Design review: a nanobody against a Schaalia cardiffensis polymerase nucleotidyl transferase domain-containing protein

The target was the polymerase nucleotidyl transferase domain-containing protein from Schaalia cardiffensis: MSTSTHLTPPVVMGEIMSRADEVRAIVRAHHGTGKIAVFGSQVTGKATKESDIDLLVEFGEGTSLLDVVAAEAELSELFGRPVDIMSFRASGYAADHARRQAVLLV

The starting nanobody, numbered sequentially rather than by an antibody scheme, was: QVQLVESGGGLVQAGGSLRLSCAASGSIFDFKNVGWYRQAPGKQRELVAVIMNDGITAYADSVEGRSTISSDNAKNTVYLQLSSLKPEDTAVYYCNAKRRRKSSRGPLNNYWGQGTQVTVSS

Predicted starting complex, target first:
């Protein structure tokens, strides 16, 4: 018995950018400012069909932990794969590296 | 594959209480967070409570002061205690869990249960 379909097209940077309005709408519903960037394997060209989507998101006044958690879940549903959000305001080496690497979502 | 099963819903009078349970087939210690969402007819699904793996909790304004989210790691179960229930709390309640990211080649890490109906009568 064959279970042969293992090639799912990867989510590519172009697809992420083409859905920018949907991504911004989700983020704005959760106190996001609209400033969003992609970082990680999607930017370095090392993404596989198994890779997460890594996003930097700027959140404004009134943001709570619920906003971040809900936005991650809704974006994961949108793309059909894991999405991890890092705040643009996060501190530390990993955050600084992410900001330098990132490509803004128009 | 992780499965999440909600239980504890039902019909309850306004002012009453319910405890919802979300049982996981794997260790909840592996999750980054577990949240309770609800969706009323004709409305968007909303996150009402979350517990992080370090124990930090947060609540939506609509349930703050009337709810407590907690975990029992030995039973791989997360609870949502709802009290002072109002008709506006009528909804299907869903458990959601996000696993910790272990590598850039991670498997699917966002899981949903099937939901449990809560109906609050006046």

All structures and binding outcomes described here were predicted by computer, and none was measured.

The first variant combined N33→S in CDR1 with V50→P in CDR2, and was strongly disfavored by the calculation against the starting design, which remained the reference. Binder V50 had rested against target L65, L66 and V69, a hydrophobic patch on a helix, while N33 only grazed V69. The variant could not be placed reliably. Proline may have distorted the strand facing the patch, though the two swaps were not separated.

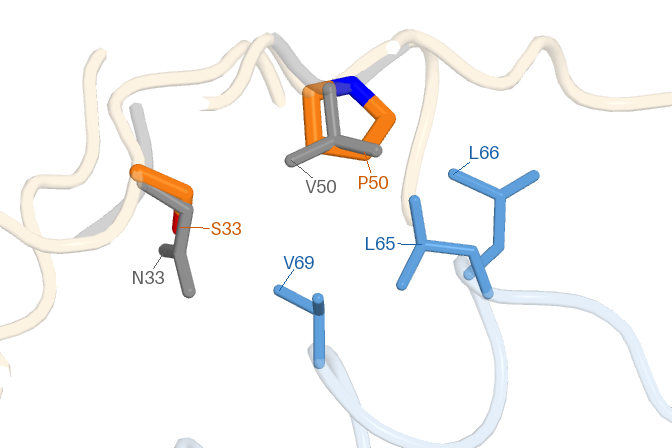
V50→P and N33→S laid onto the reference pose, with old side chains in gray, new ones in orange, and target L65, L66 and V69 in blue. The close-ups each come from a single predicted structure, whose polar contacts are dashed; some don't hold up in repeat predictions, and the text doesn't count them.

With V50→A and A58→L, both in CDR2, the modelled interface deteriorated sharply. Binder A58 had sat beside V50 against target L65 and L66, and no dependable binding mode emerged after the swaps. Alanine could have left a hollow over the patch, or leucine could have crowded its edge.

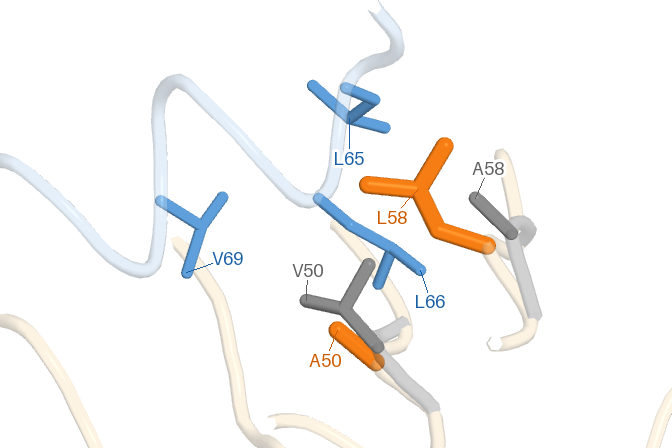
A58→L and V50→A superimposed on the reference pose, beside target L65, L66 and V69.

The single swap N109→V in CDR3 was predicted to be harmful. The asparagine had lain against P82 in a target loop, and with valine the binder's placement became uncertain. A nonpolar side chain that branches close to the backbone may suit this part of CDR3 poorly.

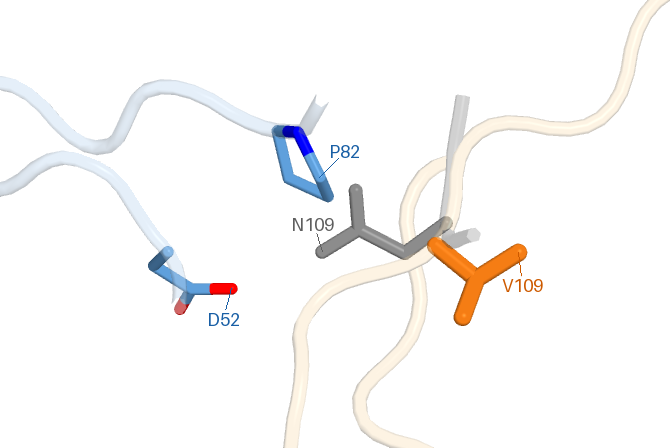
N109→V, with target D52 and P82.

N33→Y in CDR1 improved the modelled interface. Where asparagine had only brushed target V69, tyrosine packed against it, probably because the large ring could reach and cover that nonpolar side chain. This variant became the reference, carrying Y33 forward.

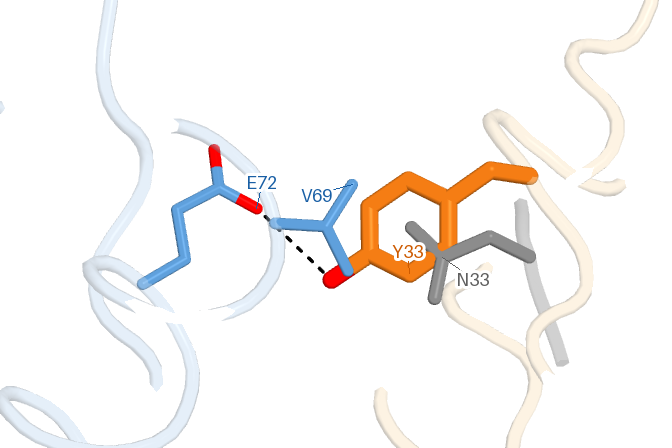
N33→Y, with target V69 and E72.

Two CDR3 swaps, R101→N and N109→Y, left predicted binding essentially unchanged and were not kept. Binder R101 had formed salt bridges with target D52, D54 and D84, whereas asparagine made no lasting contact. The neighboring binder K102 picked up a salt bridge to target D54, which may have offset the loss. Tyrosine at 109 preserved the contact with target P82.

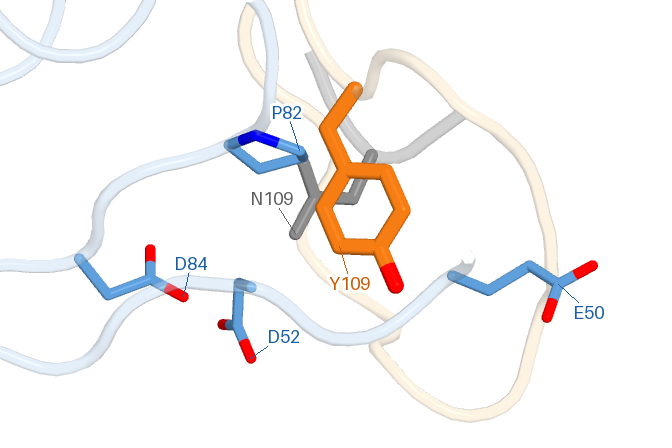
N109→Y, with target E50, D52, P82 and D84.

The variant carrying Y33→Q in CDR1 and R105→N in CDR3 was expected to be a much weaker binder. It gave up the ring against target V69 and an arginine that, in the reference, hydrogen-bonded to target T48. No trustworthy complex was obtained. Losing the ring plausibly contributed, but its share of the damage could not be determined.

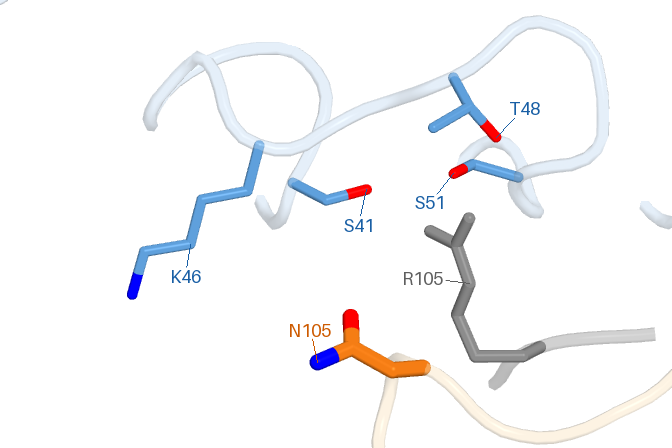
R105→N laid onto the reference pose, near target S41, K46, T48 and S51.

Y33→L, paired with S104→A in CDR3, was disfavored by the calculation. Leucine still met target V69, and neither serine nor alanine at 104 held a steady contact. Binder N109 even gained contacts with target S76 and R81, including a hydrogen bond to the R81 backbone. The contacts therefore did not explain the decline, although leucine may have covered the helix less well than a flat ring.

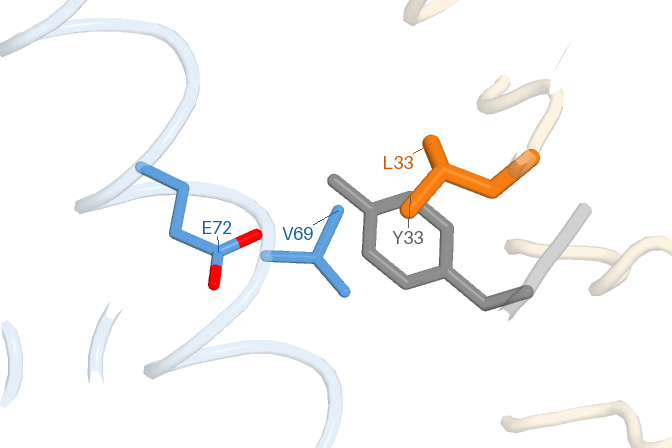
Y33→L, with target V69 and E72.

A58→D in CDR2 and N110→Q in CDR3 were together predicted to be helpful. Aspartate kept alanine's contacts with target L65 and L66 and added a hydrogen bond to the L65 backbone. Backbone NH groups at the start of a helix often lack partners, so a carboxylate is a natural fit there. The longer glutamine reached target A73, where N110 had made no consistent contact. Either swap could have supplied the gain, and both entered the reference.

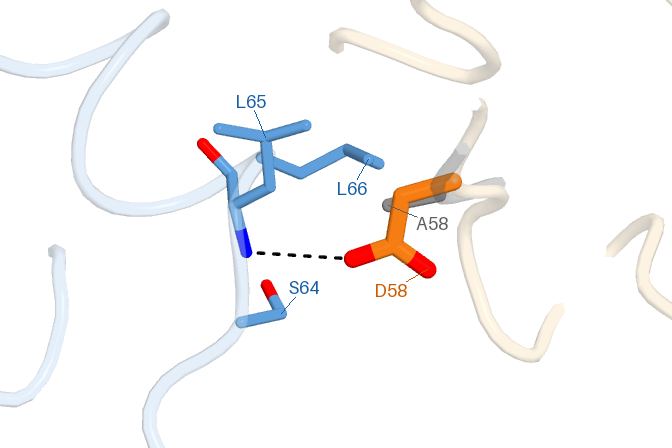
A58→D, with target S64, L65 and L66.

Combining R101→N with P107→Y, both in CDR3, was predicted to be harmless but no improvement, so the reference stood. The salt bridges to target D52, D54 and D84 disappeared again, this time with no replacement. Binder P107 had only skimmed target G80, R81 and P82, and tyrosine merely brushed P82. The arginine's bridges seemed to be worth little, perhaps because water competes well for exposed charges.

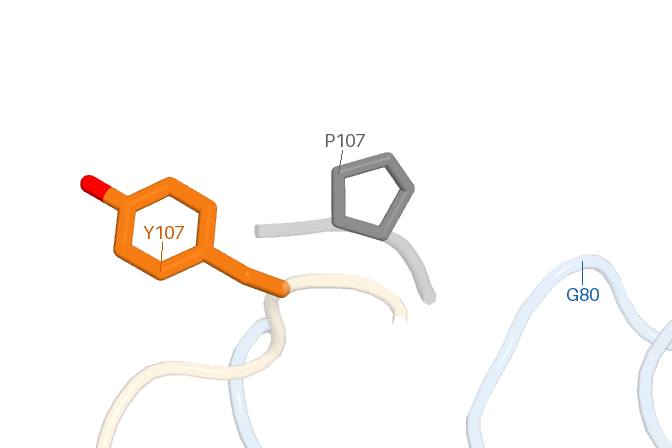
P107→Y, with target G80.

The modelled interface deteriorated with Y33→V in CDR1 and S104→L in CDR3. Valine kept a contact with target V69, but offered much less surface than tyrosine. Position 104 stayed at the fringe, with serine grazing target E50, S51 and D52 and leucine grazing E50 and S51. The missing ring was the likelier cause, though it was not isolated here.

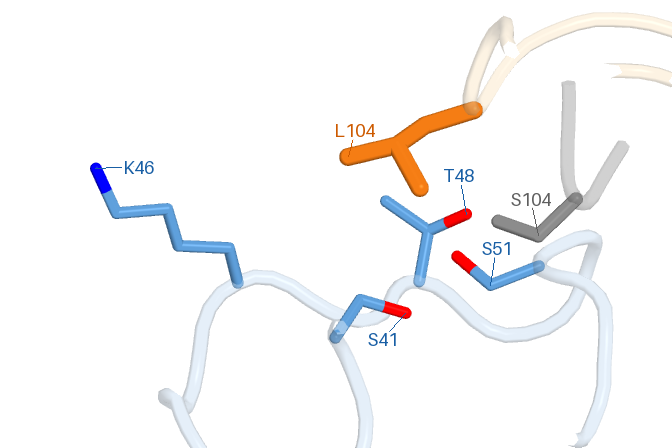
S104→L, with the old binder laid onto the new pose, near target S41, K46, T48 and S51.

Y33→K in CDR1 with D58→M in CDR2 was predicted to be very harmful, and the variant found no convincing position on the target. Lysine put a flexible, charged side chain where the ring had covered target V69, and methionine could not reproduce aspartate's hydrogen bond to the target L65 backbone. Both changes may have mattered.

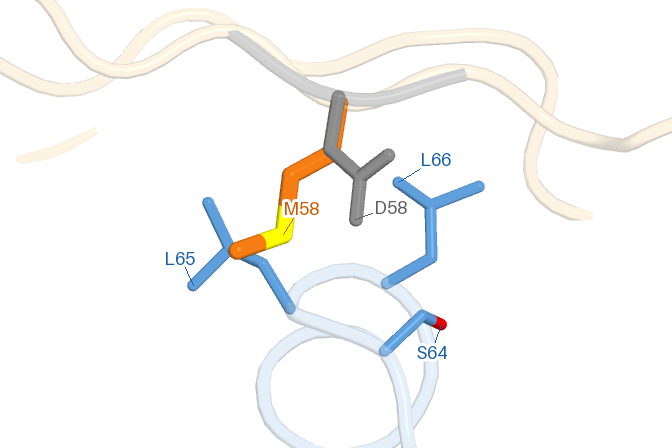
D58→M superimposed on the reference pose, beside target S64, L65 and L66.

The calculation was indifferent to Y59→G in CDR2 together with R101→G in CDR3, and neither was retained. Binder position 59 made only glancing contact with target L66, with or without its ring. Glycine at 101 lost the salt bridges to the target's aspartates, while binder K102 formed its own with D52 and D54. The basic loop appeared able to offer that acidic surface a substitute partner.

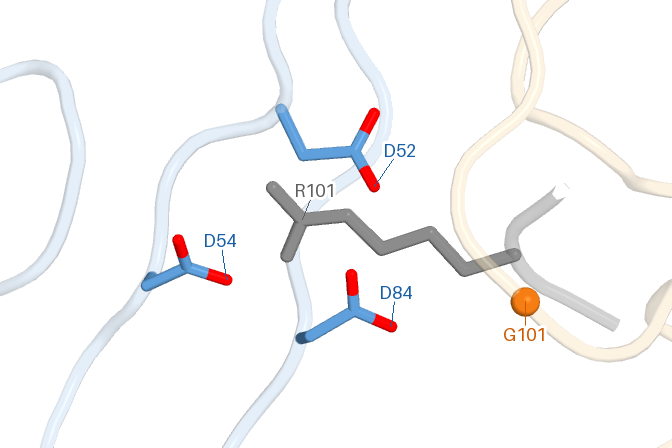
R101→G, with target D52, D54 and D84.

Y33→L on its own was expected to give a weaker binder. Leucine again sat against target V69, so simply touching that residue was not enough. With no second swap involved, the loss could be assigned to this CDR1 position. Tyrosine's size, flat shape or hydroxyl presumably supplied something leucine lacked, but the contacts did not reveal which.

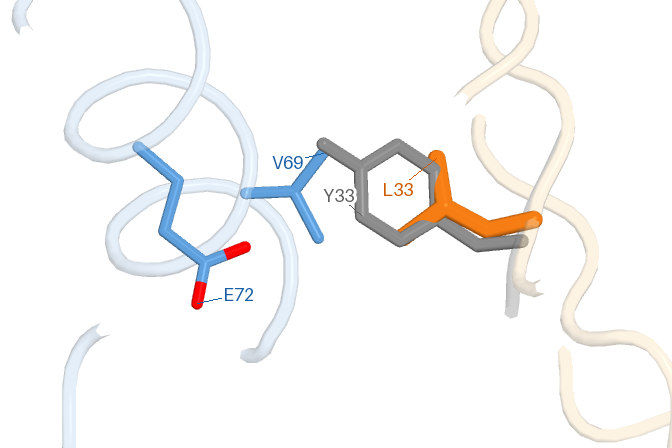
Y33→L as a single swap, with target V69 and E72.

V50→L in CDR2 made no appreciable difference to the modelled interface. In the reference, valine contacted target L65 and V69, and leucine reached L66 as well. The patch apparently had room for a somewhat larger aliphatic side chain without rewarding it, and V50 stayed.

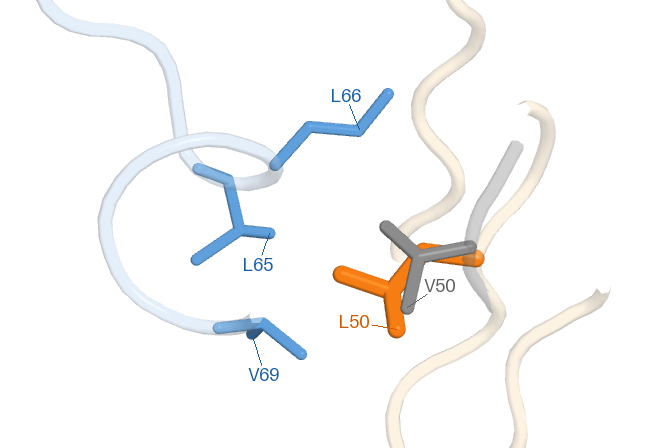
V50→L, with target L65, L66 and V69.

V50→I in CDR2 with K98→S in CDR3 was heavily disfavored by the calculation. Isoleucine met target L65, L66 and V69, just as the tolerated leucine had. Binder K98, however, had formed salt bridges with target E72 and D84 and a hydrogen bond to the V83 backbone, and serine kept none of them. A new bridge from binder K32 to target D84 did not make up the difference. This pointed to the lost lysine, although a cost from isoleucine could not be excluded.

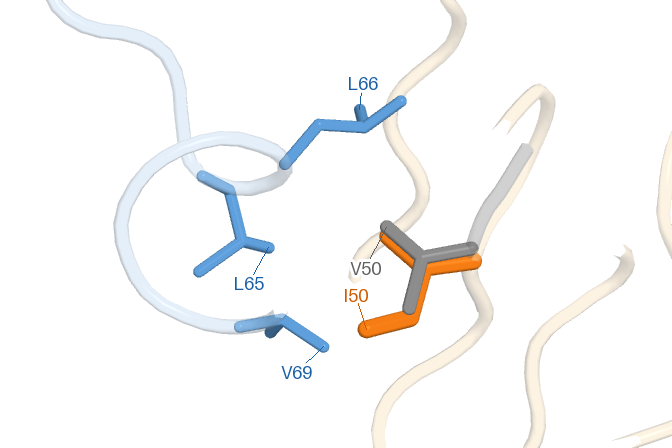
V50→I, with target L65, L66 and V69.

V50→G in CDR2 and P107→Y in CDR3 produced what was expected to be a far weaker binder, with no well-defined placement. Glycine removed the side chain that had covered target L65 and V69, whereas binder P107 had been peripheral. Since P107→Y had been tolerated in an earlier pairing, the emptied position 50 was the more probable cause.

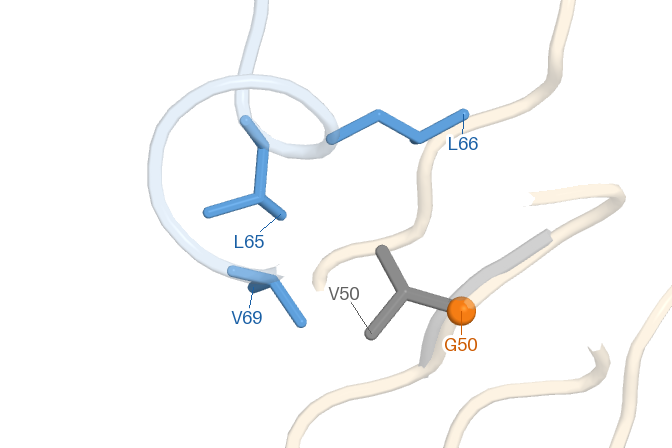
V50→G laid onto the reference pose, beside target L65, L66 and V69.

The adjacent CDR3 swaps L108→Q and N109→D were favored by the calculation, and both were kept. Binder L108 had leaned on target R81, while glutamine only brushed P82. Aspartate at 109 retained the contact with target P82 but lay near the like charge of target D84, and binder K98 gained packing against target E72. The local contacts did not account for the gain. A small resettling of the loop around K98 was one possibility, and neither swap could be credited alone.

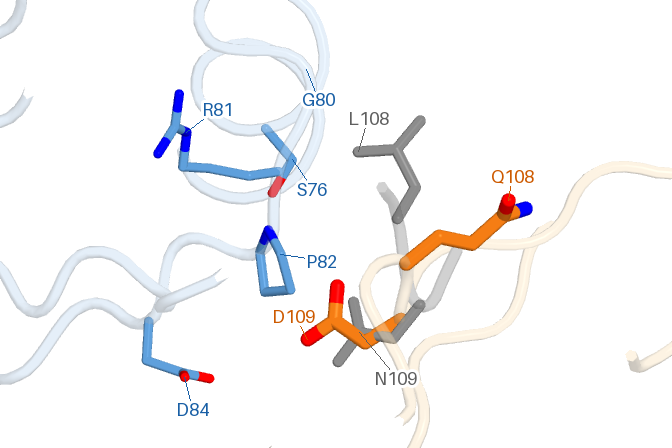
N109→D and L108→Q, with target S76, G80, R81, P82 and D84.

That variant was the best overall. It carried N33→Y, A58→D, L108→Q, N109→D and N110→Q, had a confidently modelled interface, and was expected to be a far stronger binder than the starting design.

Its sequence was: QVQLVESGGGLVQAGGSLRLSCAASGSIFDFKYVGWYRQAPGKQRELVAVIMNDGITDYADSVEGRSTISSDNAKNTVYLQLSSLKPEDTAVYYCNAKRRRKSSRGPQDQYWGQGTQVTVSS

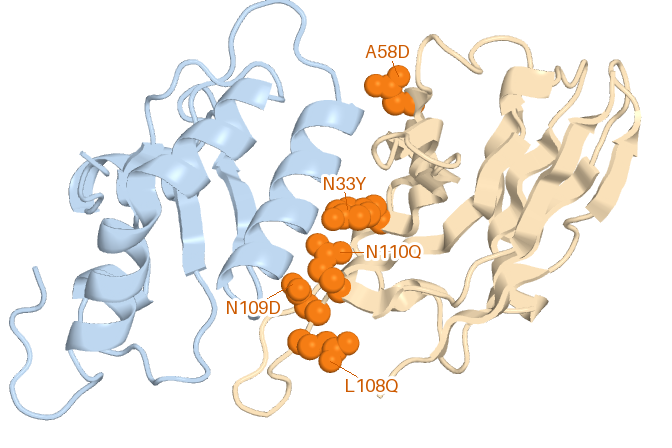
The whole final complex, with the target in pale blue, the binder in pale orange, and side chains that differ from the start as orange spheres.

Taken together, the predictions favored a binder that covered the hydrophobic face of the target helix at L65, L66, V69 and A70. Binder L47, V50 and M52 did this, with Y33 adding cover over target V69. Position 50 suited a medium aliphatic side chain, valine or leucine, and every variant with glycine, alanine or proline there fared much worse, though each carried a second swap. At position 33, tyrosine was preferred to everything else tried, including smaller hydrophobic residues that still touched the helix. Around this core, the calculation favored the pair of binder D58, which accepted a hydrogen bond from the target L65 backbone, and Q110, which reached target A73.

Among the polar contacts, the predictions pointed most strongly to keeping a long, positive side chain at binder position 98, where lysine engaged target E72, V83 and D84. Binder K32 and framework R45 formed salt bridges with target E72 and E77, respectively, but like L47 and M52 they were never varied. Binder Q108 and D109 were favored as a pair near target P82, while valine at 109 was disfavored. Binder R101 appeared dispensable despite its salt bridges, and Y59 and P107 also seemed tolerant of change. The swaps to avoid, on these predictions, were those that shrank position 50, removed the ring at 33 or took away the lysine at 98.